# Minibinder substitutions against DinB

The target is the damage-inducible protein DinB from Bacillales.

Target sequence: MNQTEYEWVKQTRETVFEFCSELEPDDFTRQVDGFGFQSIRDSLVHISDCYYAWLGSYILLKTKKPLTAKDDLAEIGLDEIKVRFNQVDAFVNEVFEVFSNHMDVPIEREIPWRVGGEIISMTPAKLLMHVITHEFHHKGQIVAMARQMGYEPPNTDVLGTRG

Starting binder sequence: SKIKKLLKNILKRIVIRSGGKKSDFDIRAEWADASLEAAKKLGLSKEEQKSLLSYVAITSSKSLKAVKKELQ

A model of the two together, with the target as the first chain:
């Protein structure tokens, strides 16, 4: 994974943000049965939390409490989510810059946000793959939620991007 | 190496100053910041600063455990 490939990921995310800006106001936060994160808003926050946790906290030691508390979700809208993803991009860029020659070198440490944290061994390369594939996993669920609400979501695949 | 000894001494001072009141996360985060600051004062190149930061991140849990054991 490199910066050029991440630019494609960012383009797919921008397509999702544009689509979300056009939803009926209540549909962004509407609860949809059958999903672990039951709204489009909750899914987007969960995507950003995964980047904060594995990149911001585990790799970079920049975010001590990376996960969004359940009580904080109700006040998070699309604009705040975009701000959170600006910070996500900064974490991704810092990982590329600091670990460019060490992407395959394991970092061994306790998981910072877990009580009694077990020590694990993870490479920056694997963690980047994880947070990006996790984003696409939940993006697929967002598309499914939107279809259940009667929308026709845009193409959010990498092959739909420029470059 | 000379730089690795300097980084270990920085970590040791942070642990002593914490007096048991800082989490391991906070100590390791402070170590990374202080180590980068030291690298800049030594005139290390940008590439050397990146290598130092990755070294600190990769080794921080093991280094902290070793320093705490040494200071018991």
């Amino acid at each position: 994974m490199n910066q050029t490939e991440y630019e494609w990921v960012k383009q797919t995310r921008e397509t999702v943000f544009e689509f979300c800006s056009e939803l009926e106001p209540d549909d962004f936060t509407r609860q949809v049965d059958g999903f672990g994160f039951q709204s489009i808003r909750d899914s987007l926050v969960h995507i950003s939390d995964c980047y904060y946790a594995w990149l911001g906290s585990y790799i970079l030691l920049k975010t001590k409490k990376p996960l969004t508390a359940k009580d904080d979700l109700a006040e998070i809208g699309l604009d705040e989510i975009k701000v959170r993803f600006n910070q996500v991009d900064a974490f991704v860029n810092e990982v590329f810059e600091v670990f460019s020659n060490h992407m395959d070198v394991p970092i061994e440490r306790e998981i910072p946000w877990r009580v009694g944290g077990e020590i694990i061994s993870m490479t920056p390369a694997k963690l980047l793959m994880h947070v990006i594939t996790h984003e696409f996993h939940h993006k697929g669920q967002i598309v499914a939620m939107a279809r259940q609400m009667g929308y026709e979501p845009p193409n959010t695949d990498v092959l739909g991007t420029r470059g | 190496s000379k730089i690795k000894k300097l980084l270990k001494n920085i970590l040791k001072r942070i642990v002593i100053r914490s007096g048991g009141k800082k989490s391991d996360f906070d100590i390791r985060a402070e170590w990374a910041d202080a180590s980068l600051e030291a690298a800049k004062k030594l005139g290390l190149s940008k590439e050397e600063q990146k290598s130092l930061l990755s070294y600190v991140a990769i080794t921080s849990s093991k280094s902290l455990k070793a320093v705490k054991k040494e200071l018991q």

All structures and outcomes here are computed predictions rather than measurements, and real binding may differ.

## 1. F25M

What does F25M do in binder helix 2, where Phe25 nestles among the target's Ser57, Leu61, Thr63, Lys64 and Pro112?

The mutant ranks far lower than the starting design, which stays in place. No reliable binding mode is predicted, suggesting that a flexible methionine cannot replace the broad, rigid ring.

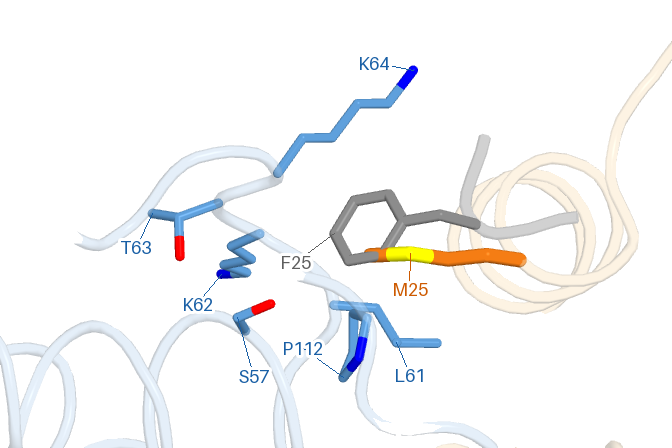
F25M near target Leu61, Thr63, Lys64 and Pro112, with the old side chain gray, the new one orange and target residues blue. Each close-up shows one of several predicted models, with close polar atoms joined by dashes; only those that persist from model to model count as bonds in the text.

## 2. S54A

Ser54 in binder helix 3 touches the target's Phe99 and His102 and hydrogen-bonds to the latter. How does S54A fare?

It outperforms the start in silico and becomes the best design so far. Ala54 loses the hydrogen bond but keeps both neighbors and adds target Val98, while binder Ile58 gains contact with Phe99. A small nonpolar side chain probably lets the helix settle against this largely hydrophobic patch.

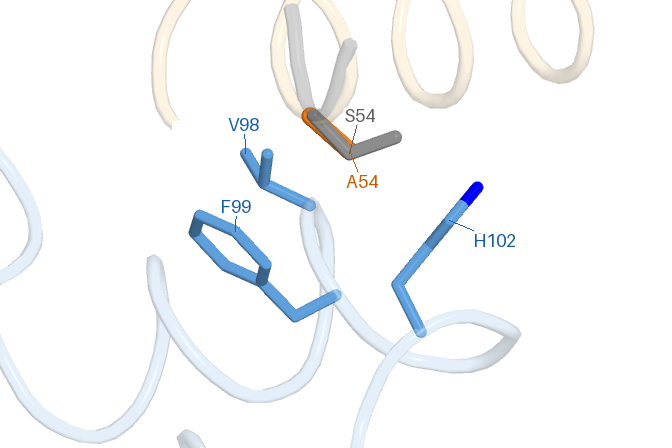
S54A with target Val98, Phe99 and His102.

## 3. A29V

Ala29 in binder helix 2 only grazes target Leu61. What happens with A29V?

The mutant ranks lower than the best design so far and is dropped. Valine does rest against Leu61, so the contacts alone do not explain the decline.

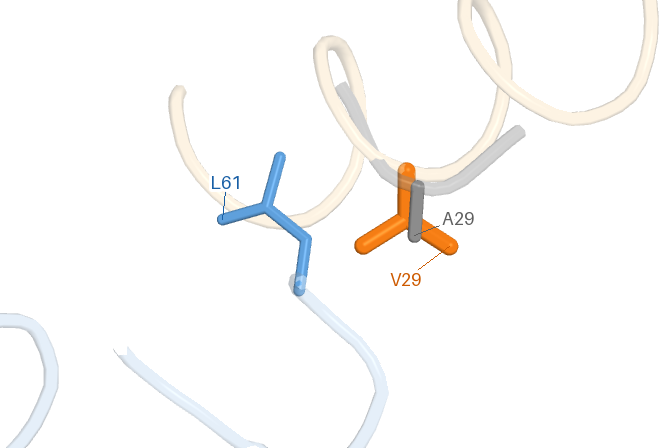
A29V beside target Leu61.

## 4. E47Q and S61A

In binder helix 3, Glu47 has no lasting target contact, and Ser61 brushes the target's Glu108, Arg109 and Glu110. What follows from E47Q with S61A?

The ranking hardly moves, and neither is kept. Gln47 skims target Asn101, Ala61 lies against Arg109, and binder Phe25 gains contact with target Ser57. Binder Ala57 and Ser60 lose their hydrogen bonds to Arg109, so gains and losses may cancel.

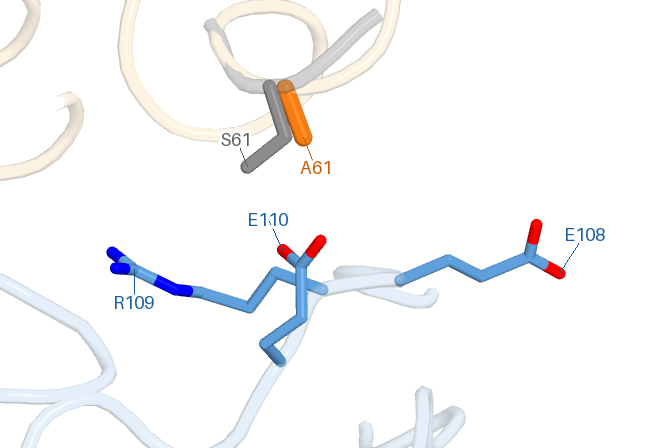
S61A with target Glu108, Arg109 and Glu110.

## 5. K50L and I58K

How do K50L and I58K affect binder helix 3, where Lys50 meets target Glu97 and Ile58 touches target Phe99, His102 and Val105?

Together they rank about level with the best design so far and are not carried forward. Leu50 contacts Glu97 and target Val98, Lys58 retains only Val105, and binder Arg28 loses its salt bridge to target Glu110. Added packing at one position may offset the losses elsewhere.

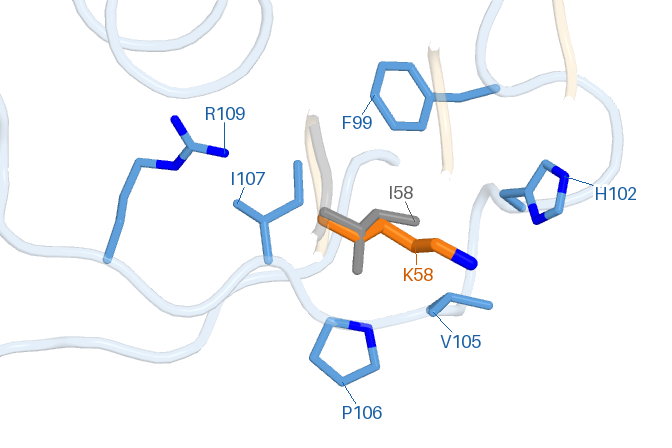
I58K near target Phe99, His102 and Val105.

## 6. A29L and L53S

Binder Ala29 lightly touches target Leu61, while Leu53 in helix 3 leans on target Val98. What comes of pairing A29L with L53S?

This mutant underperforms badly in silico and is discarded. It has no dependable placement on the target. Crowding at position 29 or lost hydrophobic contact at 53 could be responsible, but the two cannot be separated.

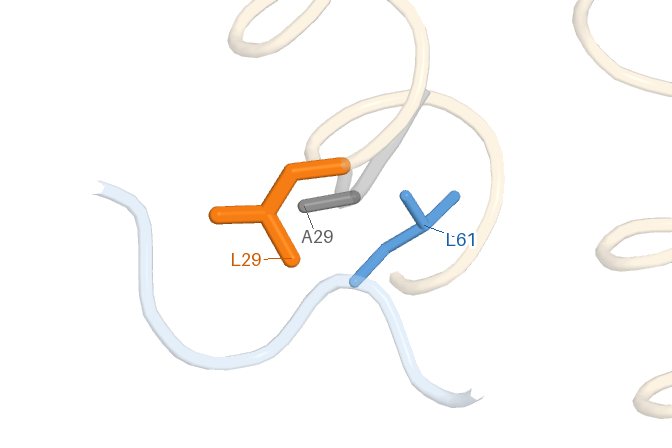
A29L beside target Leu61.

## 7. D26W and S61N

Asp26 in binder helix 2 forms a salt bridge with target Lys64, and binder Ser61 skims target residues 108 to 110. How does D26W with S61N compare?

It ranks lower, so the pair is set aside. Trp26 scarcely reaches Lys64, although Asn61 rests on target Arg109 and binder Ala29 on target Leu61. Losing the charge pair is a plausible cause.

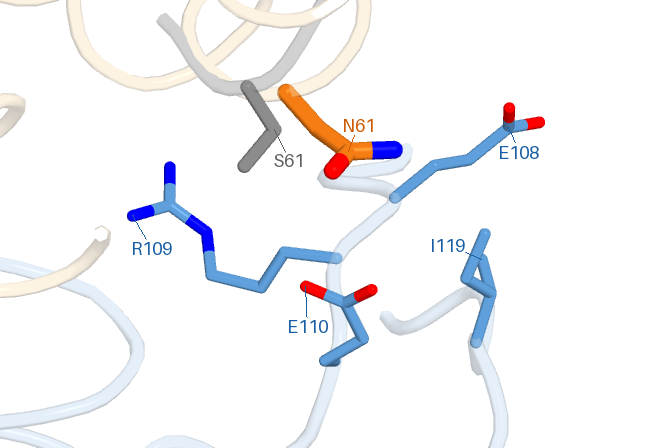
S61N with target Glu108, Arg109, Glu110 and Ile119.

## 8. F25L

What is the effect of F25L, which replaces the binder ring lying against target Leu61, Thr63, Lys64 and Pro112?

The mutant ranks far below the best design so far, and Phe25 stays. The predicted complex becomes uncertain. Leucine is hydrophobic, but it probably lacks the flat surface needed to span these residues.

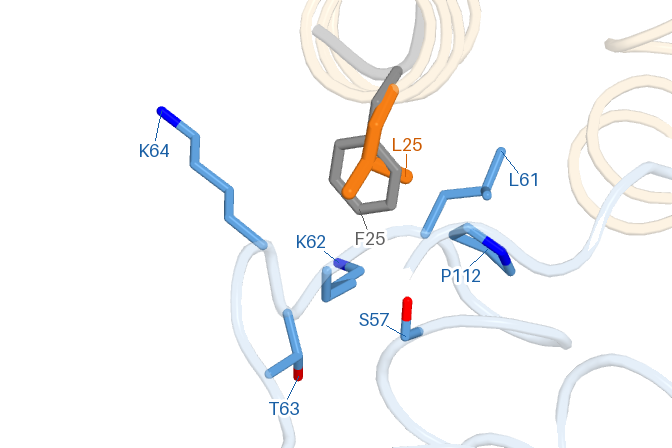
F25L among target Leu61, Thr63, Lys64 and Pro112.

## 9. F25T

How does F25T, placing a small polar side chain at that same site, change the picture?

It underperforms by a wide margin in silico and is not kept. No trustworthy docking emerges, perhaps because threonine leaves much of the ring's space empty.

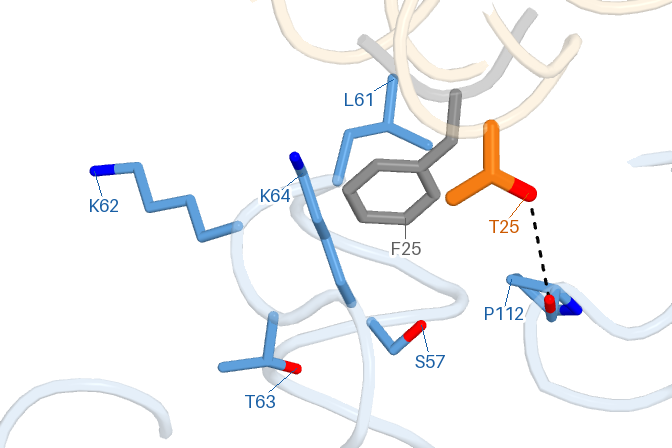
F25T among target Leu61, Thr63, Lys64 and Pro112.

## 10. F25V

What about F25V, which offers the same target neighbors a short, branched hydrocarbon?

Valine ranks far lower too, leaving Phe25 in place. The binder again has no well-defined position. Since valine resembles threonine without the hydroxyl, size and shape seem to matter more than polarity alone.

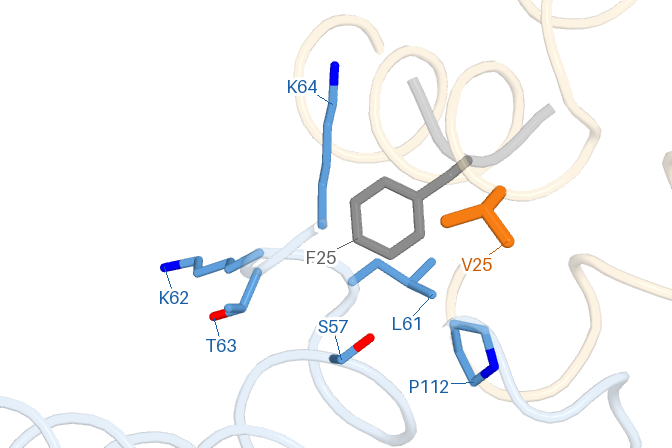
F25V among target Leu61, Thr63, Lys64 and Pro112.

## 11. K50R

Binder Lys50 lies along target Glu97. What does K50R, which preserves the positive charge, do?

It leaves the ranking essentially unchanged, and lysine is retained. Arginine makes the same contact, so its larger charged group appears to add little.

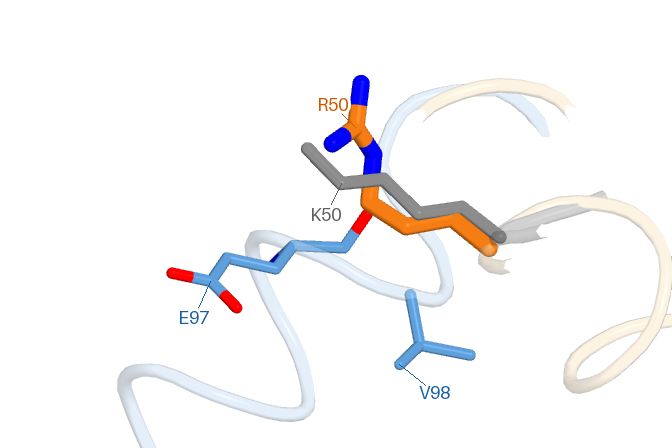
K50R with target Glu97 and Val98.

## 12. E47H and S61W

With binder Glu47 lacking a steady partner and Ser61 just reaching target residues 108 to 110, how do E47H and S61W fare?

The mutant roughly ties with the best design so far and is not adopted. His47 brushes target Asn101, and Trp61 spreads over target Glu108, Arg109 and Ile119. There seems to be room for bulk here, though the extra contact brings no evident reward.

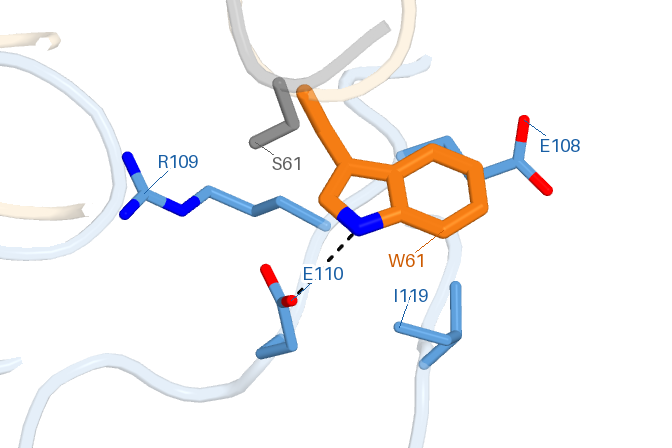
S61W with target Glu108, Arg109, Glu110 and Ile119.

## 13. R28M and S61N

Arg28 in binder helix 2 forms a salt bridge with target Glu110 but sits near the target's similarly charged Arg109. Binder Ser61 grazes the same stretch. What happens with R28M and S61N?

The pair ranks far higher and joins S54A in the best design so far. Met28 lightly touches target Leu61 and Arg109, while Asn61 skims target Glu108, Arg109 and Ile119. Relief of charge repulsion may outweigh the lost salt bridge, but neither substitution is tested alone, so the credit belongs to the pair.

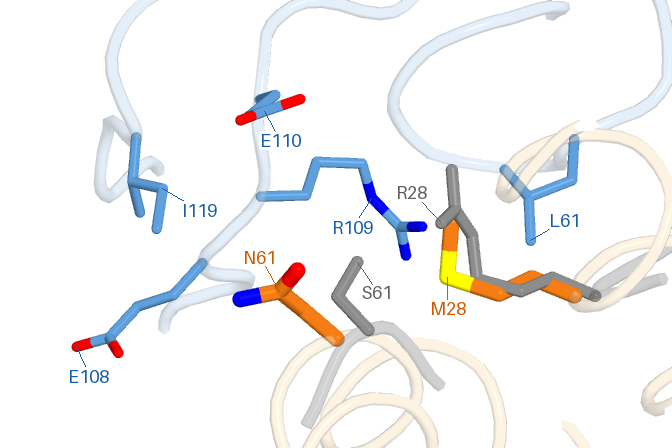
R28M and S61N with target Leu61, Glu108, Arg109, Glu110 and Ile119.

## 14. K50T

Binder Lys50 now contacts target Glu97 and Val98. What does shortening it through K50T do?

The ranking is much the same, and Lys50 remains. Thr50 keeps only Glu97. Binder Lys46 gains a salt bridge to that glutamate while binder Lys62 loses one to target Glu108, possibly an even trade.

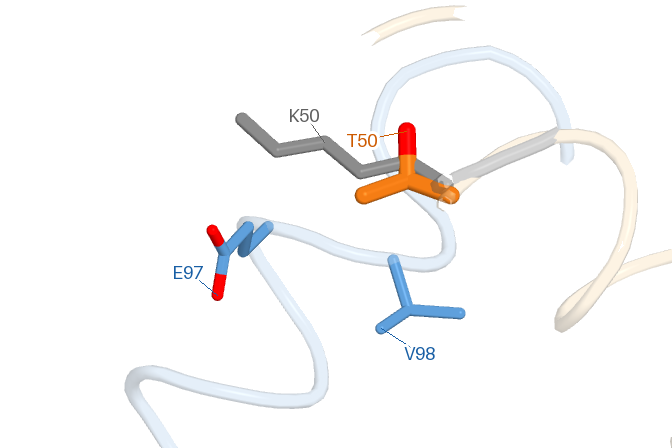
K50T with target Glu97 and Val98.

## 15. D33T and L53M

Asp33 in binder helix 2 has no stable target contact, whereas binder Leu53 sits against target Val98. How does D33T with L53M compare?

It performs on a par with the best design so far in silico, and neither substitution is kept. Thr33 also lacks a partner, Met53 only brushes Val98, and binder Lys62 loses its bridge to target Glu108. These losses appear tolerable.

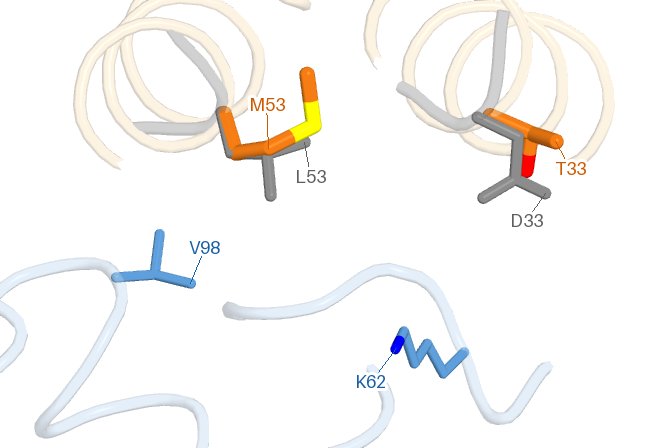
L53M and D33T with target Lys62 and Val98.

## 16. A54K

What follows from A54K, given that binder Ala54 rests against target Phe99 and His102?

The mutant ranks far lower, so alanine stays. Lys54 keeps both contacts and hydrogen-bonds to His102, but the bridge from binder Lys62 to target Glu108 disappears. Other mutants lose that bridge harmlessly, making lysine's size or charge the likelier problem.

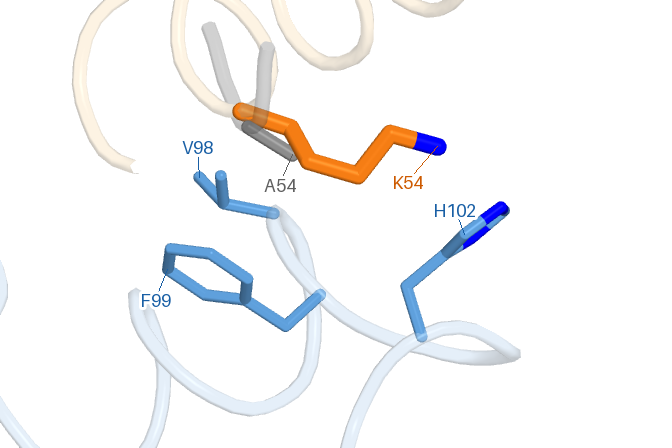
A54K with target Val98, Phe99 and His102.

## 17. A54L

How does A54L fare, with a larger nonpolar side chain taking alanine's place against target Phe99 and His102?

It greatly underperforms in silico and is dropped. Leu54 touches both, but binder Ile58 loses His102 and binder Lys62 loses its bridge to target Glu108. Together with the lysine result, this suggests that bulk disturbs the seating of helix 3.

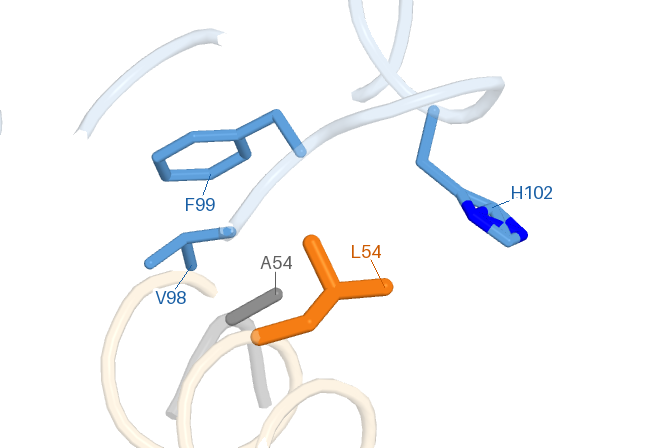
A54L with target Val98, Phe99 and His102.

## 18. F25L and D26M

Binder Phe25 contacts target Ser57, Leu61, Thr63, Lys64 and Pro112, and its neighbor Asp26 pairs with Lys64. What do F25L and D26M do together?

They rank lower than the best design so far and are not retained. Leu25 holds only Pro112, Met26 has no consistent partner, and binder Lys62 loses its bridge to target Glu108. Lost contact with the target loop around Lys64 probably contributes. The contacts do not explain why the drop is milder than for F25L alone in the earlier background.

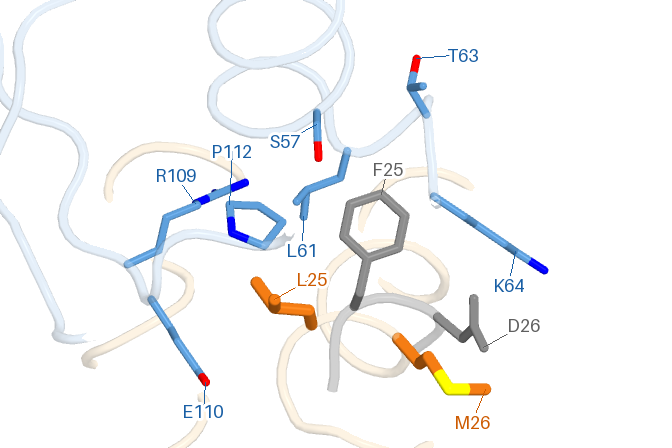
F25L and D26M near target Ser57, Leu61, Thr63, Lys64 and Pro112.

## 19. A57L

Ala57 in binder helix 3 touches target Phe99 and makes a backbone hydrogen bond to target Arg109. What is the effect of A57L?

The mutant outperforms the best design so far in silico and replaces it. Leu57 preserves both interactions and reaches target Leu60 and Leu61, while binder Ala54 gains contact with target Val98. Leucine likely fills hydrophobic space that alanine leaves open.

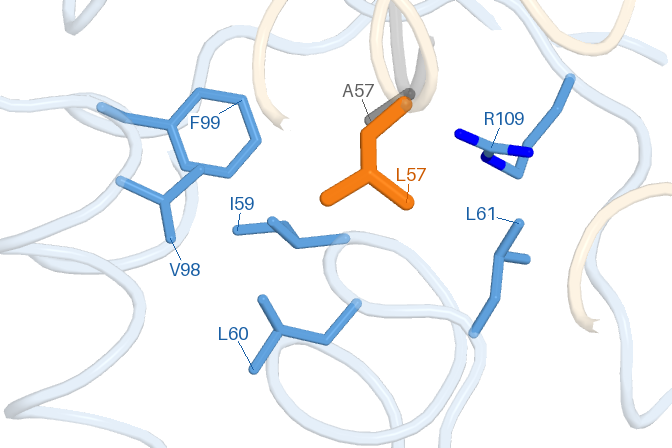
A57L near target Leu60, Leu61, Val98, Phe99 and Arg109.

## What does this target want from a binder?

The best design overall carries R28M, S54A, A57L and S61N. It ranks far higher than the start, and its interface is predicted with confidence.

Final binder sequence: SKIKKLLKNILKRIVIRSGGKKSDFDIMAEWADASLEAAKKLGLSKEEQKSLLAYVLITSNKSLKAVKKELQ

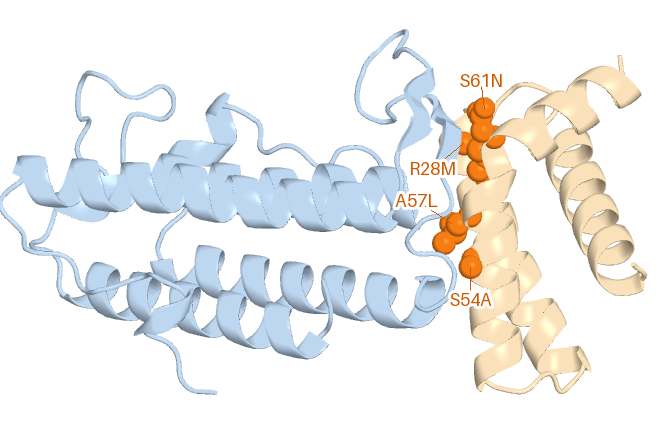
The final complex, with the target pale blue, the binder pale orange and side chains that differ from the start as orange spheres.

On binder helix 2, the predictions favor phenylalanine at 25, against target Leu61, Thr63, Lys64 and Pro112. Beside it, binder Ser23 hydrogen-bonds to Lys64 and Asp26 supplies a complementary negative charge. Neutral Met28 is favored over arginine near target Arg109, at least together with binder Asn61.

On helix 3, they favor hydrophobic side chains sized to their sites: a small alanine at 54 against target Val98, Phe99 and His102, and a larger leucine at 57 reaching target Leu60 and Leu61. Binder Leu53 and Ile58 extend this surface, while Ser60 and the backbone at 57 hydrogen-bond to target Arg109. Binder positions 47, 50 and 61 appear more permissive.

The predictions argue against smaller or nonaromatic residues at 25 and bulk at 54, and also against enlarging Ala29. Removing the acid at 26 or placing serine at 53 looks risky, although that evidence comes only from paired substitutions.